A histidine sits in a loop of the bacterial small ribosomal subunit protein bS20, between helices rich in arginine. This protein is the target for a 76-residue minibinder.

Target sequence: MASHKSAAKKSKQDISRRDRNRSGRSRLRTELKKIRALIAEGSSEAKDKLPAIYSLIDVSAKKGFIHDNAAARLKSRLTQAAN

Starting binder sequence: PPSKFLSMSDEEKDAMLDEMFSKADEIFLSVDEVDDEVYSRVFSALYSVASRYTGGDPEYSAIIASNVFEYVKEQQ

Modelled complex:
């Protein structure tokens, strides 16, 4: 129906406006991409950045941006990858 | 008033979207690489949440899930 297309467009705008965790989630995603790239390059800088990344993951879980189980899994995977 | 989705309050819509965002984030952040399998898992999770809020309405559930899916894909 024609109303589905119009409603779908308004729903997209409404979705973006209602995403209250967007900036926190975007920050975490950006920092994860950076440290994964450093790990892939074999950079020793990755280990230096781990404590800050762990703190960001923990804060993100506390604020509800990610689930506690996901936070624990992320930290474990990053530690293993950096070694 | 034809379906439950059309009568949802702003609070119900916010709750649905928060739950959908949380499900998508749990999946996307848990993987090192995002491929078609990961996208399929995310869509299925989004559809499941939307279906609960629409009372099982397949048309509105698919529309909601598709719109949220497109949004979260753009954020990756």
């Amino acid at each position: 129906m024609a109303s589905h297309k119009s409603a779908a467009k308004k729903s997209k705008q409404d979705i973006s406006r209602r995403d209250r965790n967007r900036s926190g989630r975007s920050r975490l995603r950006t920092e994860l991409k950076k440290i994964r790239a450093l790990i892939a390059e074999g950079s020793s800088e990755a280990k230096d950045k781990l404590p800050a990344i762990y703190s960001l993951i923990d804060v993100s879980a506390k604020k509800g941006f990610i689930h506690d189980n996901a936070a624990a899994r992320l930290k474990s995977r990053l530690t293993q990858a950096a070694n | 008033p034809p379906s439950k989705f059309l009568s949802m309050s702003d609070e119900e819509k916010d709750a649905m979207l928060d739950e959908m965002f949380s499900k998508a984030d749990e999946i996307f952040l848990s993987v090192d690489e995002v491929d078609d399998e990961v996208y399929s898992r995310v869509f299925s999770a989004l559809y499941s949440v939307a279906s609960r809020y629409t009372g099982g309405d397949p048309e509105y559930s698919a529309i909601i899930a598709s719109n949220v899916f497109e949004y979260v894909k753009e954020q990756q």

Every structure here is a model, and every effect on binding is predicted from those models rather than measured. Each variant makes changes to the template, meaning the best binder so far.

What does L17V/N67Y do to the starting design? L17, in the binder's first helix, rests against target I15 and R18, while N67, in its third, touches target K12 and hydrogen-bonds to the backbone of A8.

The pair is predicted to weaken binding and is dropped. The variant cannot be placed reliably on the target. Valine may be too short or tyrosine too bulky, but their effects cannot be separated.

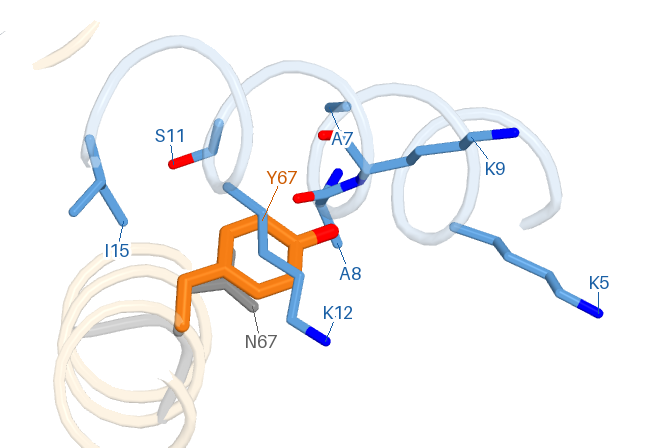
N67Y laid onto the template's pose, with the old side chain gray, the new one orange and target residues, including A8 and K12, blue. Only one of the repeated predictions is pictured each time, with dashes for its possible hydrogen bonds; the description keeps to bonds found in a majority of the models.

How does N67E/Y71G fare? Besides replacing N67, it removes a binder tyrosine that lies against target I15, S16 and D19 and hydrogen-bonds to D19.

The combination is predicted to be neutral, so the template stays. E67 touches target A8, and G71 only grazes target I15. Elsewhere, binder D25 bonds to the backbone of target H67, binder E33 to target K33, and binder Q75 to target R25. These gains may offset the lost ring.

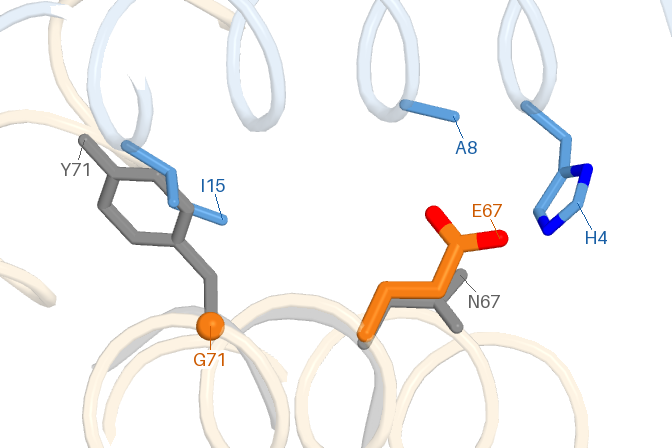
N67E/Y71G near target H4, A8 and I15, with the old binder laid onto the new pose.

What if the same positions, facing target A8, K12, I15, S16 and D19, receive N67A/Y71I?

This variant comes out behind in the prediction, with no dependable pose. Neither new side chain can hydrogen-bond, although the tolerated glycine at 71 suggests that losing tyrosine is not the whole explanation.

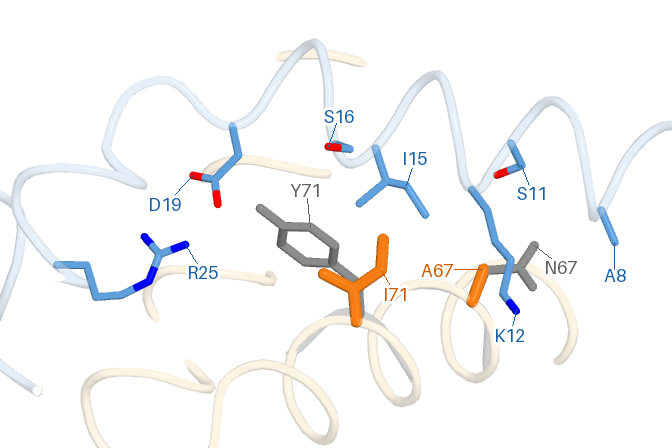
N67A/Y71I on the template's pose, near target K12, I15 and D19.

What happens with N67A/Y71I/Q75N, which also shortens a binder glutamine in faint contact with target R22?

Binding is again predicted to weaken relative to the starting design, which remains the template. The placement is still uncertain, and asparagine at 75 does not rescue the other two changes.

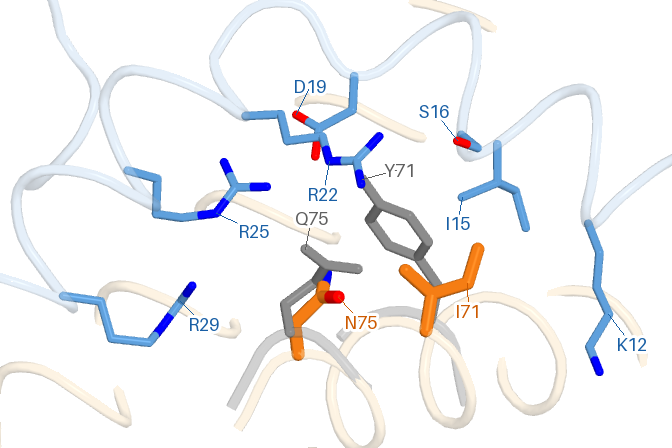
Y71I and Q75N on the template's pose, near target I15, D19 and R22.

What is the effect of F21R, which replaces a first-helix ring lying against target I15 and D19?

The modelled interface improves, and R21 joins the template. Arginine keeps both contacts, plausibly because its long stem suits isoleucine while its positive tip suits aspartate, despite the like charge of target R25 nearby. Binder F5, L6 and E26 gain contacts with target A8, H4 and A70 respectively, while binder E59 and I63 leave H4, so some of the benefit may be indirect.

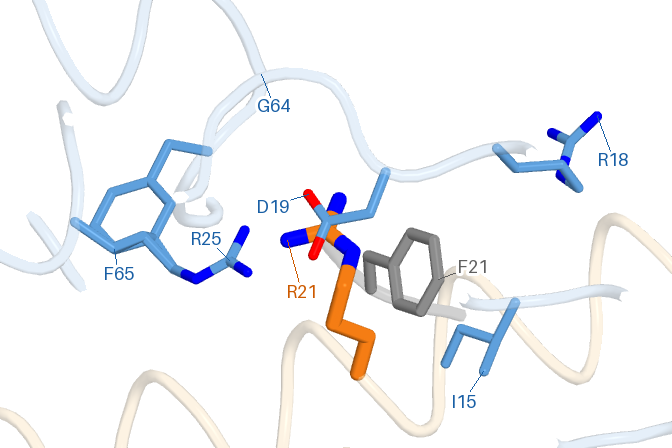
F21R among target I15, R18, D19 and R25.

How does D18E/N67Y/Q75D compare? In the template, binder D18 forms a salt bridge with target R18, N67 meets target K9 and K12, and Q75 brushes target R22.

It comes out level in the prediction and is not kept. The binder shifts: E18 hydrogen-bonds to target H67, Y67 has no lasting partner, and D75 makes only glancing contacts. Binder S22 and D25 also reach H67, and E26 pairs with target R77, perhaps balancing the contacts lost by binder F5 and L6.

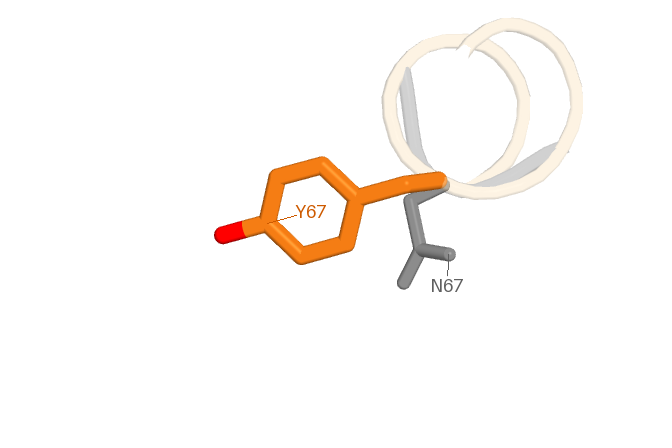
N67Y with the old binder laid onto the new pose and no target residue close enough to draw.

What follows from F5Y/D18A? Binder F5 sits in a loop against target A7 and A8, and D18 pairs with target R18.

These changes are predicted to impair binding and are discarded. No trustworthy pose emerges. Removing an acid that faces so basic a target is a plausible cost, though the added hydroxyl at 5 could also matter.

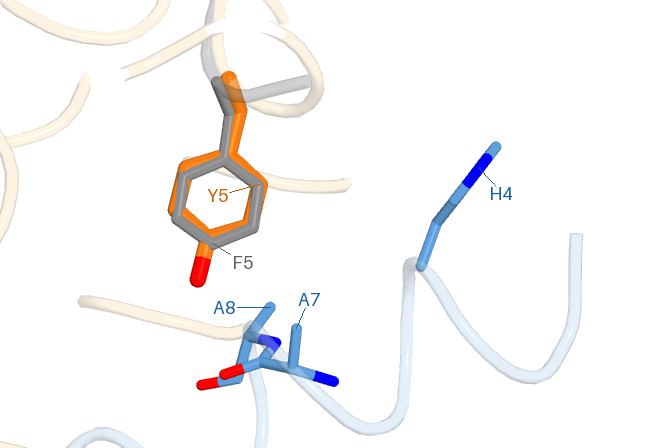
F5Y on the template's pose, beside target H4, A7 and A8.

What do the two aromatic rings of L29F/Q76W bring? Binder L29, late in the first helix, touches target L28, R29 and L32, and its backbone bonds to target R36. The binder's terminal Q76 just reaches target R29.

The pair is predicted to strengthen binding, and both changes are carried forward. In a shifted pose, F29 keeps the leucine's contacts and adds target R25 and I66, while W76 lies against target R25 and R29. Binder D18 now hydrogen-bonds to target H67, and binder F5 and L6 leave the target's N-terminal region. Phenylalanine probably fills the hydrophobic patch more fully, but this variant does not isolate either ring.

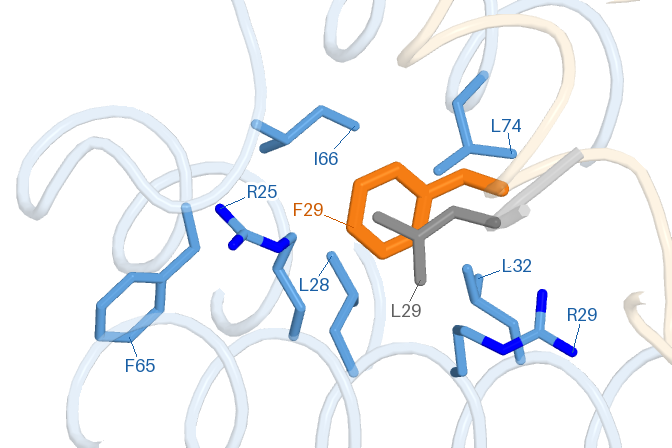
L29F among target R25, L28, R29, L32 and I66.

Where does F29I/E33W land? It exchanges the ring on that patch for a branched side chain and replaces a binder loop glutamate that skims target R29.

It falls far behind in the prediction, without a reliable pose. Isoleucine is hydrophobic but may lack the reach of phenylalanine. The bulky tryptophan, which also removes a negative charge, could be responsible as well.

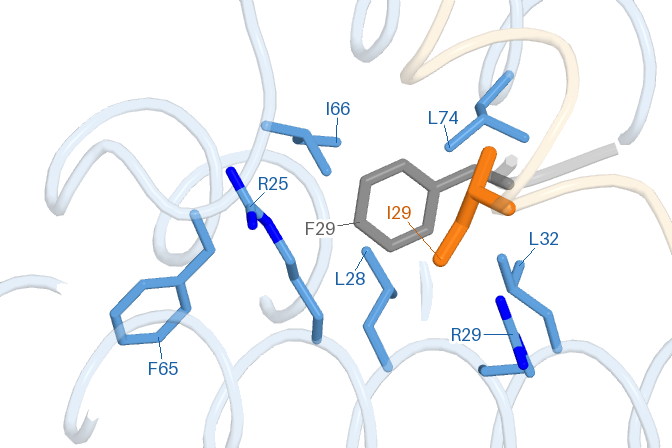
F29I among target L28, L32, I66 and L74.

What about S22T/F28W/F29D, all in the first helix? Binder S22 touches target H67, the backbone of F28 bonds to target R29, and F29 covers target L28, L32 and I66.

The modelled interface deteriorates sharply, leaving the binder's position unresolved. Burying aspartate among hydrocarbon side chains is a likely penalty, since it must shed water, though the other two changes may contribute.

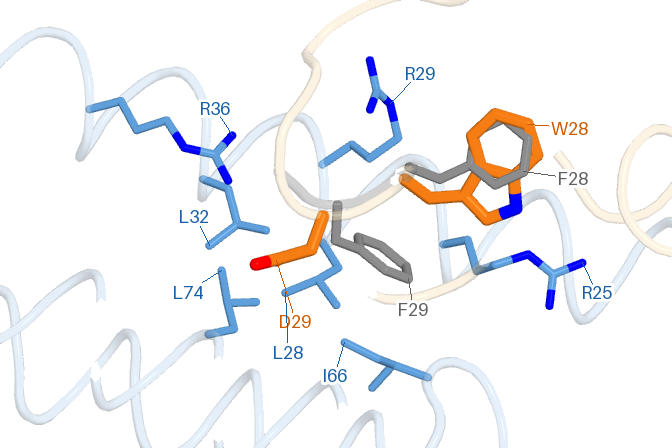
F28W and F29D on the template's pose, near target L28, R29, L32 and I66.

How does the template respond to F28E/S30E/W76Q? Binder F28 has its backbone bond to target R29, S30 lightly touches target R36, and W76 rests on target R25 and R29.

The set is predicted to be strongly deleterious, and the template stands. There is no credible pose, so contacts cannot explain why. Adding acids evidently does not guarantee a better prediction against a basic target.

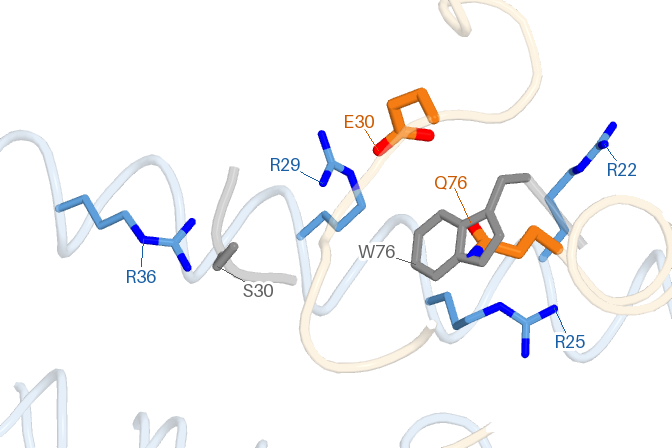
S30E and W76Q on the template's pose, near target R25, R29 and R36.

And F28L/V31A/W76Q? Binder F28 and the loop residue V31 both bond through their backbones to target R29, and the same tryptophan is taken off target R25 and R29.

This variant comes out far ahead in the prediction and becomes the template. L28 and A31 make only slight contact, while Q76 hydrogen-bonds to target R29. Binder D25 gains a salt bridge with target R25, and binder V34 settles against target R29, although some hydrogen bonds elsewhere are lost. Smaller side chains may let their neighbours seat better, but no single change can take the credit. Because W76Q appears here too, the previous result more likely reflects the glutamates at 28 and 30.

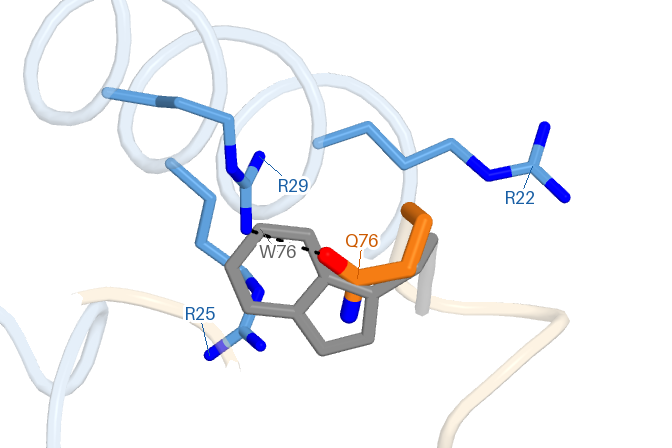
W76Q beside target R22, R25 and R29.

What comes of D25I/F29R/Q75D? Binder D25 pairs with target R25, touches I66 and H67, and bonds to the H67 backbone. The patch under binder F29 now includes target L74, and the backbone of Q75 bonds to target R25.

Binding is predicted to weaken greatly, and no pose can be trusted. Two mismatches seem likely: isoleucine cannot make the aspartate's polar bonds, and arginine brings positive charge to a hydrophobic patch already bordered by arginines.

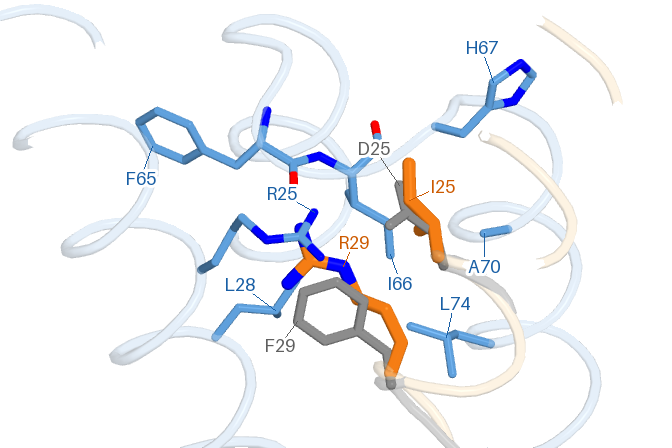
D25I and F29R on the template's pose, near target R25, L28, I66 and H67.

What does F29K do alone, replacing the ring that contacts target R25, L28, R29, L32, I66 and L74?

This single change is predicted to impair binding severely, and the binder finds no definite placement. Here the effect belongs to position 29. Lysine's flexible chain probably cannot cover the surface that a flat ring does, and its charge is likely unwelcome there.

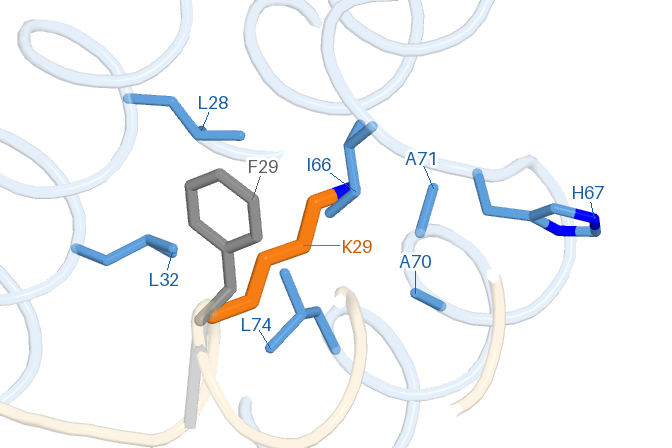
F29K on the template's pose, near target L28, L32, I66 and L74.

How does D18Q/D25V/Q76Y turn out? Binder D18 and D25 both hydrogen-bond to target H67, D25 also pairs with target R25, and Q76 bonds to target R29.

The modelled interface deteriorates greatly, with no settled pose even though binder F29 is intact. The ring alone therefore seems insufficient. Losing both acids around the target's histidine loop is a plausible cause, though the tyrosine cannot be excluded.

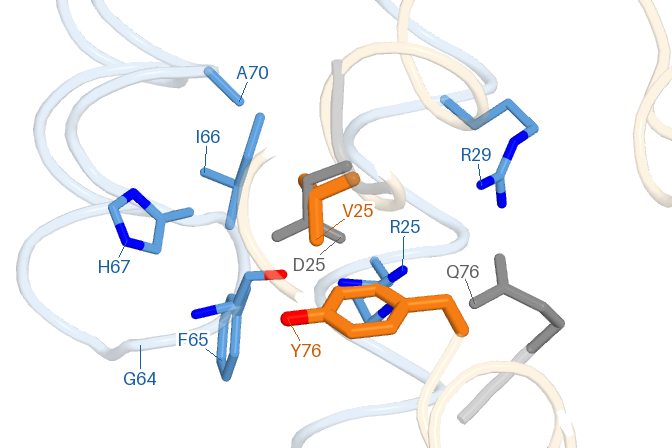
D25V and Q76Y on the template's pose, near target R25, R29, I66 and H67.

What should be expected of L28G/Q76V? Binder L28 only brushes target R25 and R29, while Q76 hydrogen-bonds to the latter.

The pair is predicted to be highly deleterious, and its placement is unreliable. Valine's side chain cannot keep the hydrogen bond, and glycine may loosen the helix right beside binder F29. A residue with little target contact could still be supporting the fold.

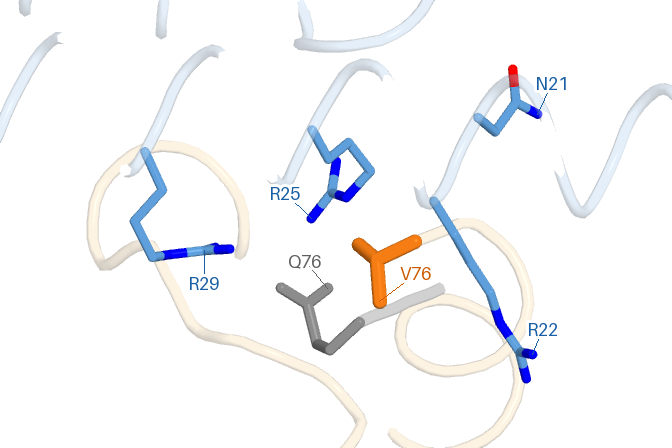
Q76V on the template's pose, near target R22, R25 and R29.

What results from R21L/F29L/A31M? Binder R21 now just grazes target H67, F29 occupies the hydrophobic patch, and A31 lightly touches target R29 and R36.

The variant comes out far behind in the prediction. The pose shifts, with L21 against target D19 and the backbone of M31 bonded to target R36. The L29 side chain retains only target R29 and I66. Binder D18 and S22 lose target H67, while contacts seen in the starting design return at target R18 and H4. The reduced coverage fits a preference for phenylalanine at 29, though all three changes may play a part.

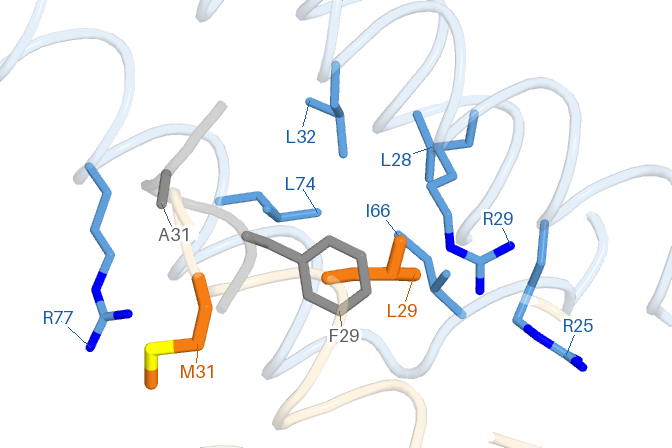
F29L and A31M near target R29, L32, I66 and R77.

How does F29Q/E74Q perform? It puts an amide in place of the ring and neutralizes binder E74, which lies against target R18 and bonds through its backbone to target R22.

It is predicted to weaken binding substantially and yields no convincing pose. Glutamine is uncharged but probably still too polar for the patch, and lost attraction to target R18 may add to the cost.

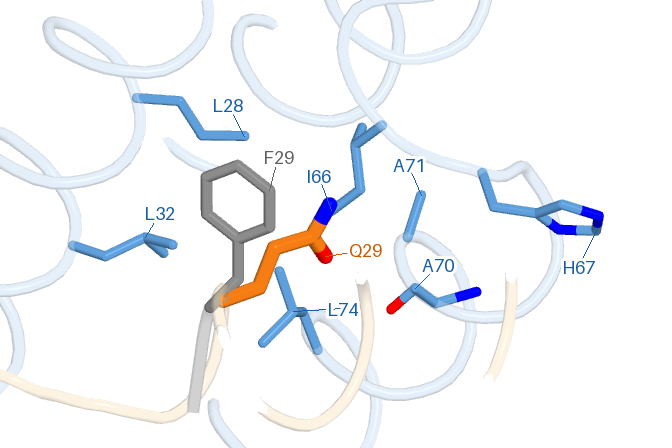
F29Q on the template's pose, near target L28, L32, I66 and L74.

The best design overall carries F21R/F28L/L29F/V31A, with position 76 back at its original glutamine. It is predicted to bind far better than the start, and its interface is modelled with confidence.

Final binder sequence: PPSKFLSMSDEEKDAMLDEMRSKADEILFSADEVDDEVYSRVFSALYSVASRYTGGDPEYSAIIASNVFEYVKEQQ

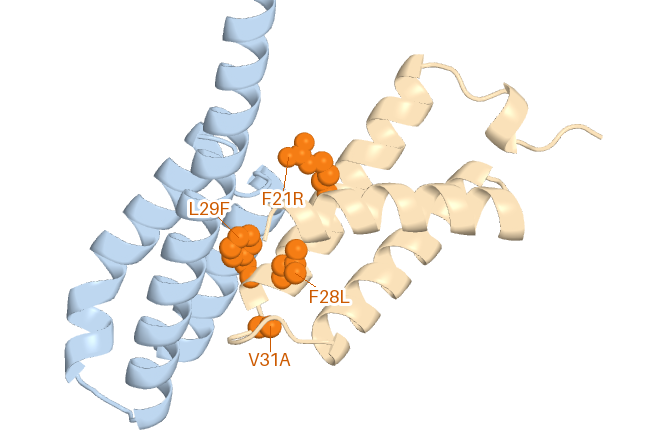
The whole final complex, with the target pale blue, the binder pale orange and side chains that differ from the start as orange spheres.

The predictions favor a binder whose first helix sets phenylalanine at 29 against target L28, L32, I66 and L74, flanked by R25 and R29. Every variant that replaces this ring, whether with a charged, polar or aliphatic side chain, falls far behind, although only lysine is tested alone. They also favor aspartates at binder 18 and 25, with serine at 22, around target H67, where D25 can also pair with target R25.

Acids and polar groups complete the modelled interface. Binder E26 pairs with target R73 and R77, D32 with target R36, and E33 with target K33, while binder S30 bonds to target R77 and binder residues 74 to 76 meet target R18, R22, R25 and R29. Arginine is preferred to phenylalanine at binder 21, and leucine at 28, alanine at 31 and glutamine at 76 are favored as a group. On the evidence of combined changes, the predictions discourage removing the acids at 18 and 25, placing glycine at 28, or adding glutamates at 28 and 30. Negative charge appears useful where it meets a specific partner around the hydrophobic contact.